Biochemist: How does a small helical protein grip a site where acids, bases and exposed aromatic rings sit side by side? Charges that suit one patch could repel the next.

Structural biologist: That is the problem posed by this target, a bacterial asymmetrical bis(5'-nucleosyl)-tetraphosphatase. All structures and binding changes here are computed predictions, not observations.

Biochemist: The target sequence is: MKVKTLSAGVIVVRRENGEWRYLLLRAYNYWDFPKGIVEPGEDPLQAAIREVKEETGIEDLVFRWGYDYRETPPYGKGKVARYYVAETRTRKVILPVSPELGRPEHDEYRWVSYEEARRLLSPRVVPILDWAHRLITGALKAPPPTTAPQNGDGRSNGSH

The starting binder, with two helices and 64 residues, is: QSADEELEDLVDDAQQMFKLMRRRLERLAARNDSEELRRLMRRFQQIAQRLHRFLRMLVRRVQQ

Backbone model:
Amino acid sequence: MKVKTLSAGVIVVRRENGEWRYLLLRAYNYWDFPKGIVEPGEDPLQAAIREVKEETGIEDLVFRWGYDYRETPPYGKGKVARYYVAETRTRKVILPVSPELGRPEHDEYRWVSYEEARRLLSPRVVPILDWAHRLITGALKAPPPTTAPQNGDGRSNGSH
Amino acid sequence: QSADEELEDLVDDAQQMFKLMRRRLERLAARNDSEELRRLMRRFQQIAQRLHRFLRMLVRRVQQ
């Protein structure tokens, strides 16, 4: 299947009382991480950062575990969703009014535990959550970040 | 693919398409600011709002 559309997002985490919390957004009855379509000529990491800012107001992402990513298998009519992982110190999320809708695009946000994120997310995203959890809890070793890639493919070979 | 997975994909497609179209139209308007283009962008907003209301109804009906 040919990939026709790449979306890019960030699994945004924050440390709270010794636990990692994951930022989930709800549109209708569906939960996901912040993400959106990578436009032609746009670097996927920069698209992911832009989408986090636009959808949540978060501007202080720290890519503490590097720029590796995971992608869903192709779904729908050739869609793939790519997710990076980053930490924020921001707790208050702003769901801005979408100009085309005249209301927020997402109905709700939550900072949730790993276990709740696994229950809320769609099945195709759960393996990516599991990868991110292993990464941030130290079950996988991430290289120290030195610079952000501008057009990098940060895919690791550990997604089995 | 289950009916719920298809509905989730449809909702996602619609949201992403309108967001992409908005960005492209805004870039066009920045270079070609005119009353006609502003009118078309308001029409686009109205179409997006109607589709959103339809999708809310559809999701509620399928998931009851």

Each round modifies the parent sequence, meaning the best design so far. The residues replaced are the binder's, and the partners they touch are the target's.

Round one makes E8K, D13P, R23S and Q49E. E8 rests on Y30, D13 pairs with K79, R23 bridges E39, E51 and E54, and Q49 hydrogen-bonds to the L101 backbone. Beneficial, detrimental or neutral?

Structural biologist: Predicted to be strongly detrimental, with no reliable placement of the binder. Lost salt bridges or a proline disrupting the first helix could each be responsible.

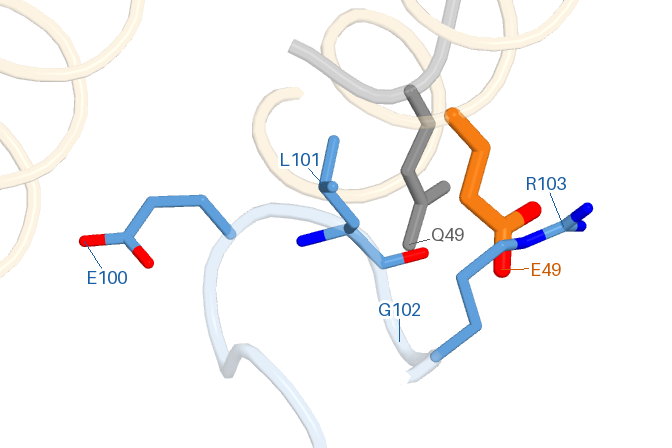
Q49E near target E100, L101 and R103, with the old side chain gray, the new one orange and target residues blue. These views use one predicted model apiece and draw its polar contacts as dashes; only those that persist from model to model count as bonds in the text.

Biochemist: Next come Q16E, A48E, Q49E and L55Y. Q16 hydrogen-bonds to the I37 backbone, A48 touches E100, Q49 meets L101, and L55 lies against Y28. Worth synthesizing for tighter binding?

Structural biologist: Probably not; predicted binding looks unchanged. E16 pairs with K35 and K79, E49 with R103, and Y55 stays on Y28. But E48 has no stable partner and binder K19 loses its bridge to E105, so gains and losses may cancel.

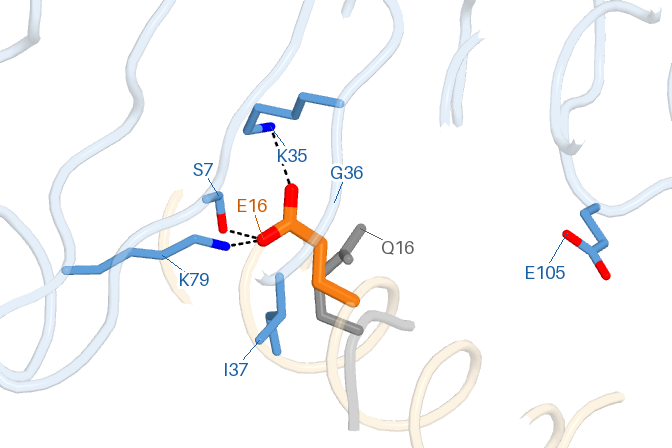
Q16E beside target K35, I37 and K79.

Biochemist: V11W, L55K and R56W replace three residues resting on Y28. I claim this variant and the parent sequence bind about equally. True or false?

Structural biologist: False; it is predicted to bind worse. Its position is too uncertain to assign contacts, though two tryptophans might crowd that tyrosine.

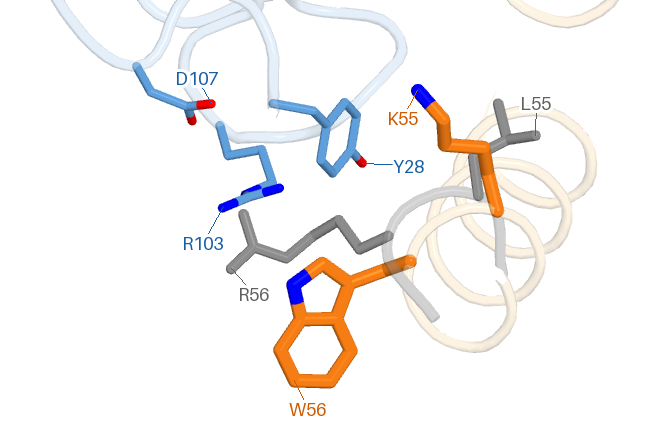
R56W and L55K near target Y28 and R103.

Biochemist: Take Q16D, A48D, L51V and L55M. Q16 touches I37, A48 touches E100, L55 touches Y28, and L51 has no regular partner. Does this favour binding or disfavour it?

Structural biologist: It favours predicted binding, and all four carry forward. D16 pairs with K79, D48 with R103, and M55 keeps Y28; V51 makes no lasting contact. Acids facing bases plausibly help, but round two also added salt bridges without a gain, and no replacement is isolated.

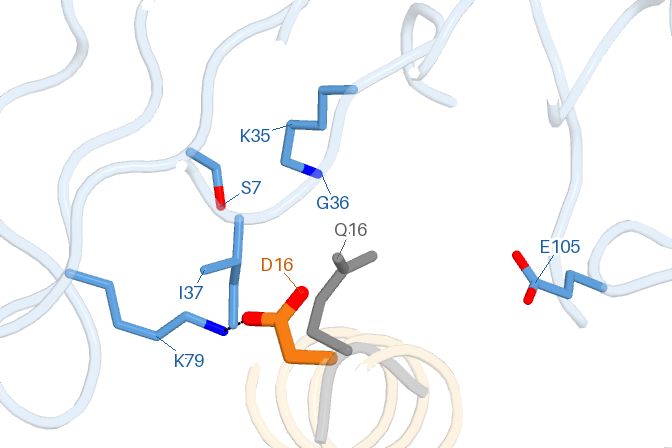
Q16D beside target K35, I37 and K79.

Biochemist: Now D12Y, Q15D, L20N and R56V. D12 bridges K35 and K79, Q15 hydrogen-bonds to H106, L20 touches I37, and R56 lies on Y28. Which label fits?

Structural biologist: Strongly detrimental, by prediction. D15 gains R103 and V56 keeps Y28, but N20 loses contact and Y12 only rests on Y30. Leaving both lysines without that carboxylate is a likely cost.

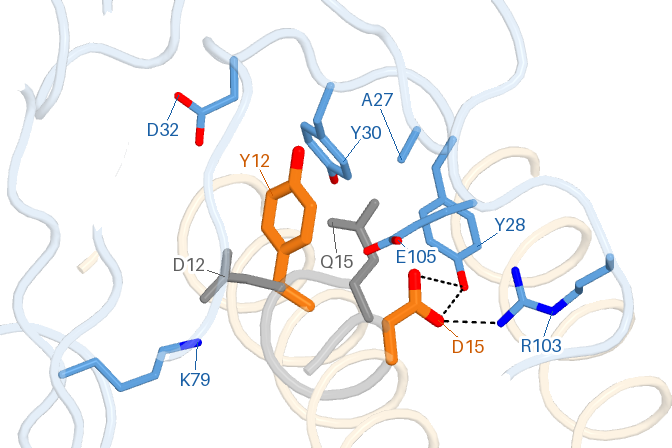
D12Y and Q15D among target Y28, Y30, K79 and R103.

Biochemist: What about V11I and L25T? V11 sits against Y28 and Y30, while L25 has no consistent contact. Worth making?

Structural biologist: Likely yes; predicted binding improves, and both join the parent sequence. I11 keeps both tyrosines, perhaps filling the space better with its extra carbon. T25 meets E100, and binder F18 gains R103. Either replacement could be responsible.

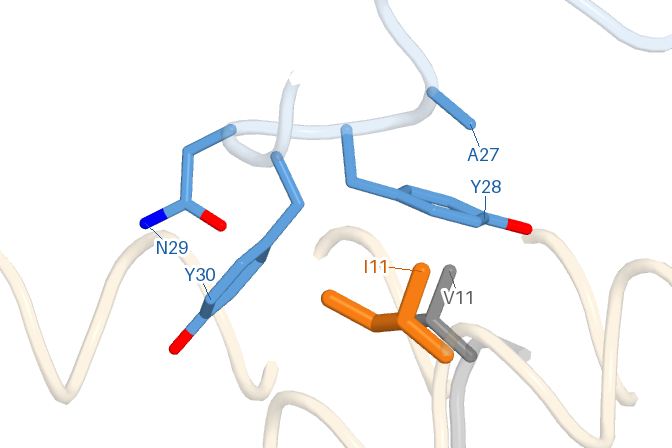
V11I beside target Y28 and Y30.

Biochemist: Consider F18M with Q46E. F18 nestles against L101, R103, P104 and E105; Q46 has no steady partner. True or false: binding stays about equal?

Structural biologist: False; it is predicted to be far worse. M18 retains only L101, and E46 finds no partner. A flexible chain may cover this loop less well than a flat ring.

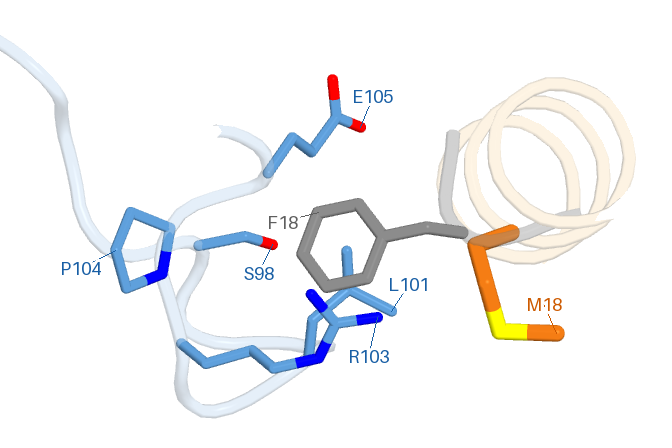
F18M against target L101, R103, P104 and E105.

Biochemist: Suppose F18M comes with Q45Y instead. F18 holds that same loop, and Q45 touches L101. Favourable or unfavourable?

Structural biologist: Strongly unfavourable in the model. Y45 keeps L101, but M18 has no persistent contact. The shared replacement makes loss of the ring the leading suspect.

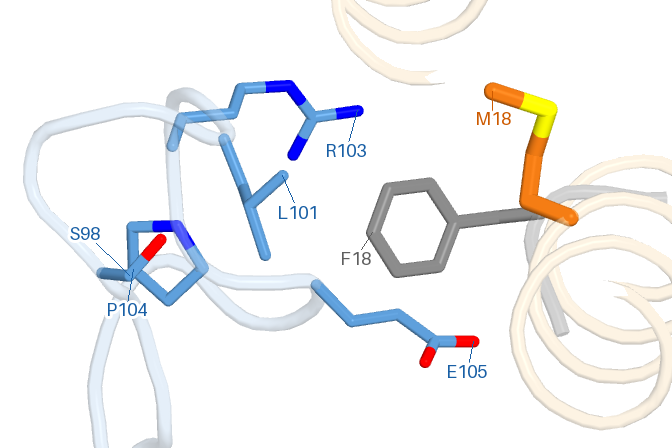
F18M near target S98, L101 and P104.

Biochemist: Then E8F, I11H, F18M and T25N. E8 touches Y30 and bonds with S122 and R124, I11 meets Y28 and Y30, F18 covers the loop, and T25 touches E100. Your label?

Structural biologist: Markedly detrimental, as predicted. F8 and H11 keep their neighbours, but the R124 salt bridge from position 8 goes. M18 holds only L101, and N25 grazes E100. Several losses may add up.

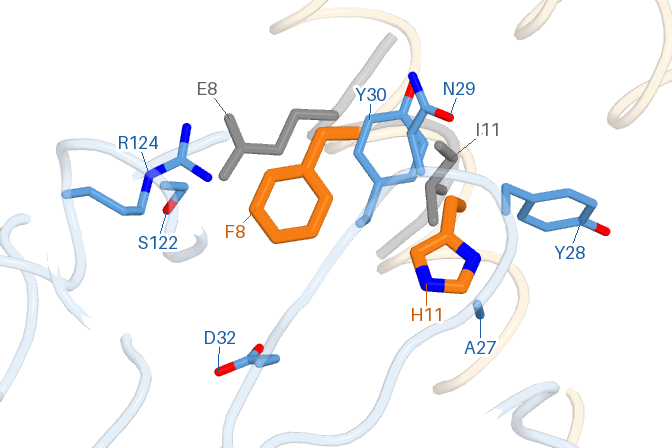
E8F and I11H near target Y28, Y30, S122 and R124.

Biochemist: Would R23F with D48S merit synthesis? R23 bridges E39, E51 and E54 despite nearby R50, and D48 pairs with R103.

Structural biologist: No, it is expected to bind much worse. F23 leans on E39 and P40, and S48 on E100. Neither can form a salt bridge, which probably explains the drop.

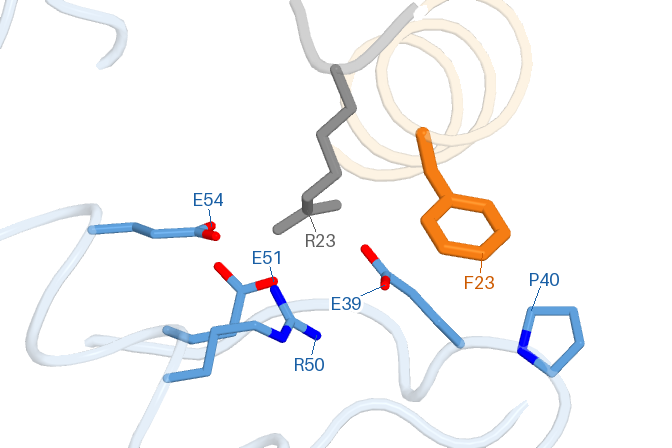
R23F beside target E39, P40, E51 and E54.

Biochemist: Next are M21L and H52Q. M21 touches L101, while H52 stacks against and hydrogen-bonds to Y28 and R103. I claim roughly equal binding.

Structural biologist: True, according to the prediction, and the parent sequence stays. L21 only brushes L101, and Q52 keeps R103 without the hydrogen bonds. Those may be dispensable, or offset by a new bond from binder Q45 to the E100 backbone.

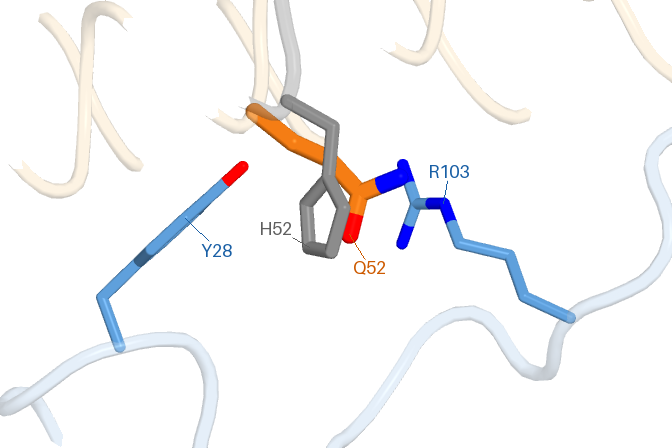
H52Q beside target Y28 and R103.

Biochemist: Do D12L, D16T and F18W favour binding? D12 pairs with K35 and K79, D16 with K79, and F18 lies along L101 and R103 to E105.

Structural biologist: They heavily disfavour predicted binding. L12 touches Y30 and T16 touches I37, without those salt bridges. W18 scarcely reaches R103, so aromatic character alone may not suffice there, although the lost charges confound that reading.

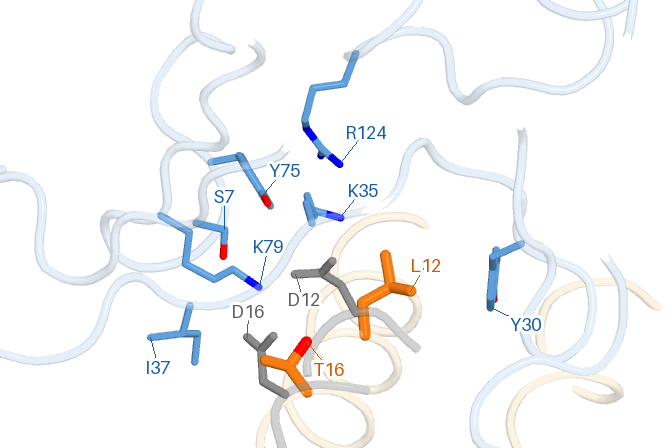
D12L and D16T near target Y30, K35, I37 and K79.

Biochemist: Label D4W, H52V and R56Y. D4 makes a backbone hydrogen bond with Y30, H52 engages Y28 and R103, and R56 rests on Y28.

Structural biologist: Predicted to be severely detrimental. No dependable binding arrangement emerges, so contacts cannot explain it. Round eleven suggests that losing the histidine is tolerable in itself, though valine may behave unlike glutamine.

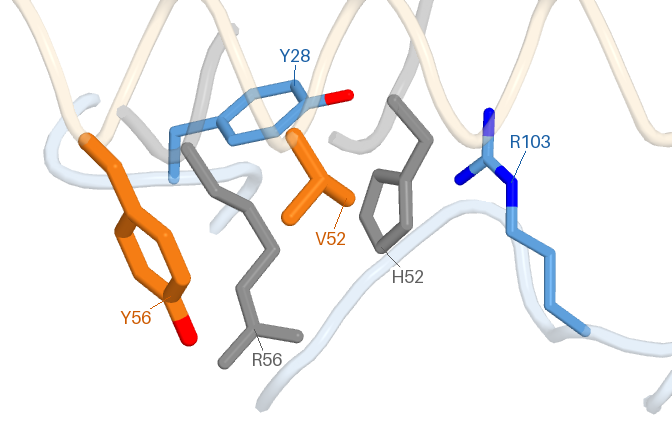
H52V and R56Y near target Y28 and R103, with the variant laid onto the earlier design's pose.

Biochemist: Is a variant with D9N, F18M and K19G worth making? D9 pairs with R124, F18 covers the loop, and K19 bridges E55 and E105 while bonding to the K35 backbone.

Structural biologist: No, predicted binding is worse. N9 keeps a hydrogen bond to R124, M18 touches L101 and E105, and G19 hardly touches E105. Lost charge pairs probably contribute, and glycine can destabilize a helix.

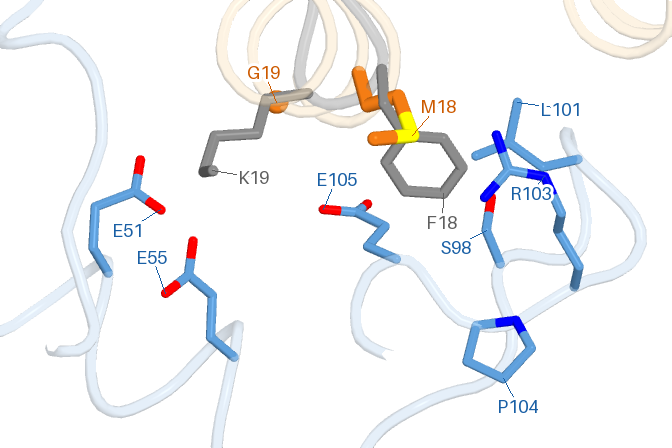
F18M and K19G near target E55, L101 and E105.

Biochemist: Keep F18, and combine D9N and K19G with L58V and Q63A. D9 and K19 start with those same partners, L58 has none, and Q63 grazes N29. Equal to the parent sequence, true or false?

Structural biologist: False; the model again gives worse binding. N9 still bonds to R124, while G19, V58 and A63 make no stable contact. This points toward D9N or K19G, without separating them.

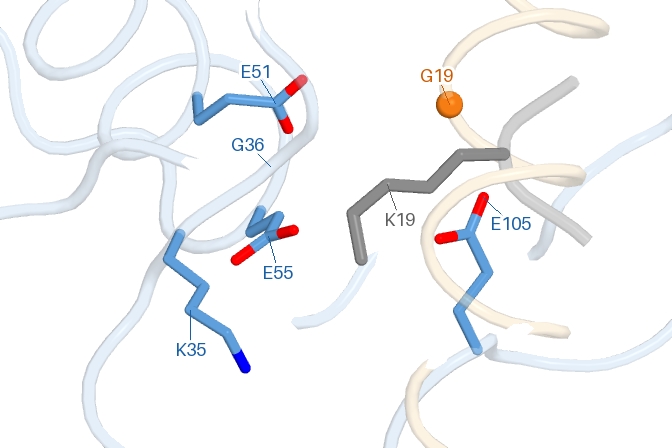
K19G near target K35, E55 and E105.

Biochemist: Now F18M with R56A. F18 spans its loop partners, and R56 lies on Y28. For binding or against?

Structural biologist: Strongly against, in the prediction. A56 still touches Y28, while M18 keeps only L101. Every variant with M18 falls behind, which implicates it, though it never appears alone.

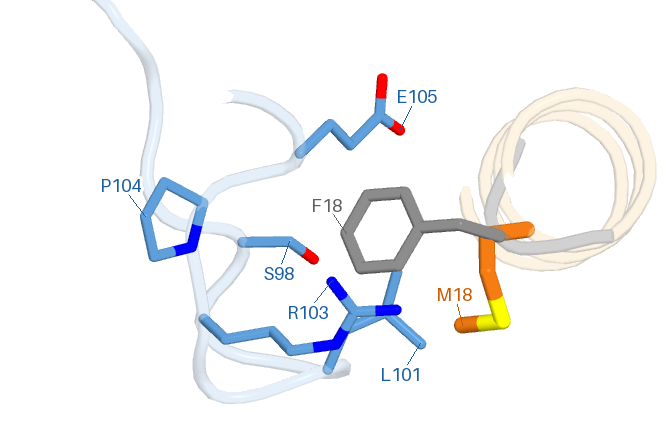
F18M beside target L101, R103, P104 and E105.

Biochemist: How would you label R22I and R23V? R22 pairs with E54 and touches S98; R23 bridges E39, E51 and E54.

Structural biologist: Highly detrimental to predicted binding. The binder shifts, both new side chains land on Y28, and binder D12 loses its bridge to K35. The arginines probably help hold the helix in place on the acidic patch.

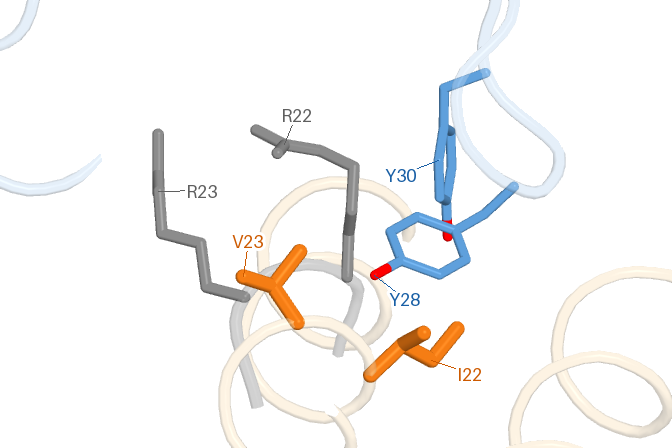
R22I and R23V near target Y28 and Y30, with the old binder laid onto the new pose.

Biochemist: Take D4Q, Q15N and F44I. D4 has its backbone bond with Y30, Q15 touches A27 and hydrogen-bonds to E105 and H106, and F44 skims L101. Worth synthesizing?

Structural biologist: Likely yes; predicted binding improves, and all three are kept. Q4 hydrogen-bonds to N29, N15 rests on E105, and I44 still skims L101. Binder I11 gains A27 and D12 gains Y30, perhaps reflecting closer seating, but the contacts do not identify which replacement helps.

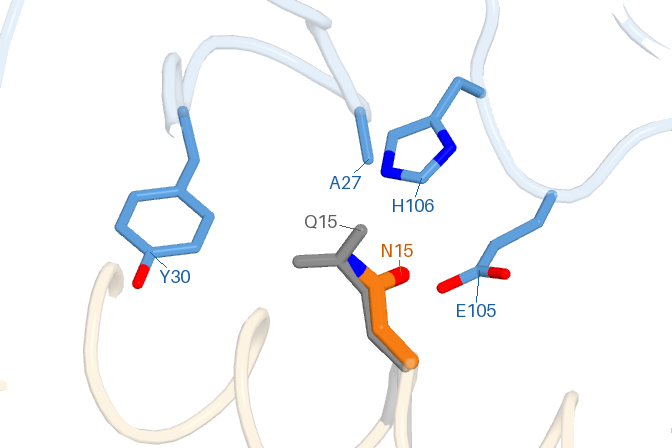
Q15N among target A27, Y30, E105 and H106.

Biochemist: Which design comes out best overall?

Structural biologist: That one, combining rounds four, six and eighteen. It has a confidently modelled interface and is predicted to bind far better than the start: QSAQEELEDLIDDANDMFKLMRRRTERLAARNDSEELRRLMRRIQQIDQRVHRFMRMLVRRVQQ

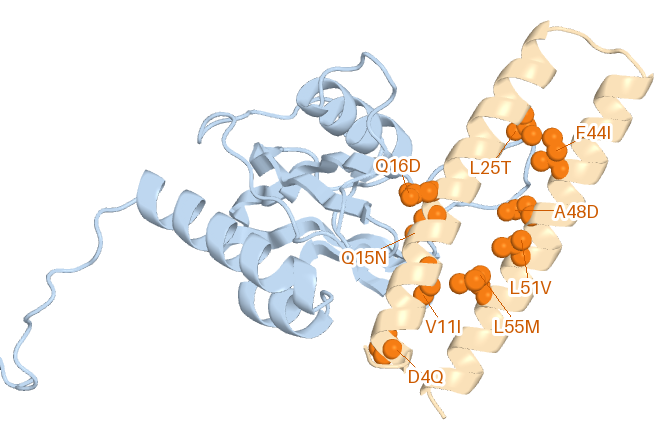
The final complex, with the target pale blue, the binder pale orange and side chains that differ from the start as orange spheres.

Biochemist: So what does this target want from a binder?

Structural biologist: The predictions favour matching charge patch by patch. Binder acids at 12 and 16 face target K35 and K79, D9 faces R124, and D48 faces R103. Binder K19, R22 and R23 supply positive charge to target E39, E51, E54, E55 and E105.

They also favour phenylalanine at binder position 18, against the target loop from L101 to E105, and moderately sized nonpolar side chains, I11 and M55, against target Y28. Binder positions 21 and 52 seem to tolerate conservative changes.

The predictions argue against neutralizing the salt-bridging residues or trading F18 for methionine, and more tentatively against proline or glycine in the first helix and several bulky additions around target Y28 and Y30. Since replacements always come in groups, each single-position preference remains an inference.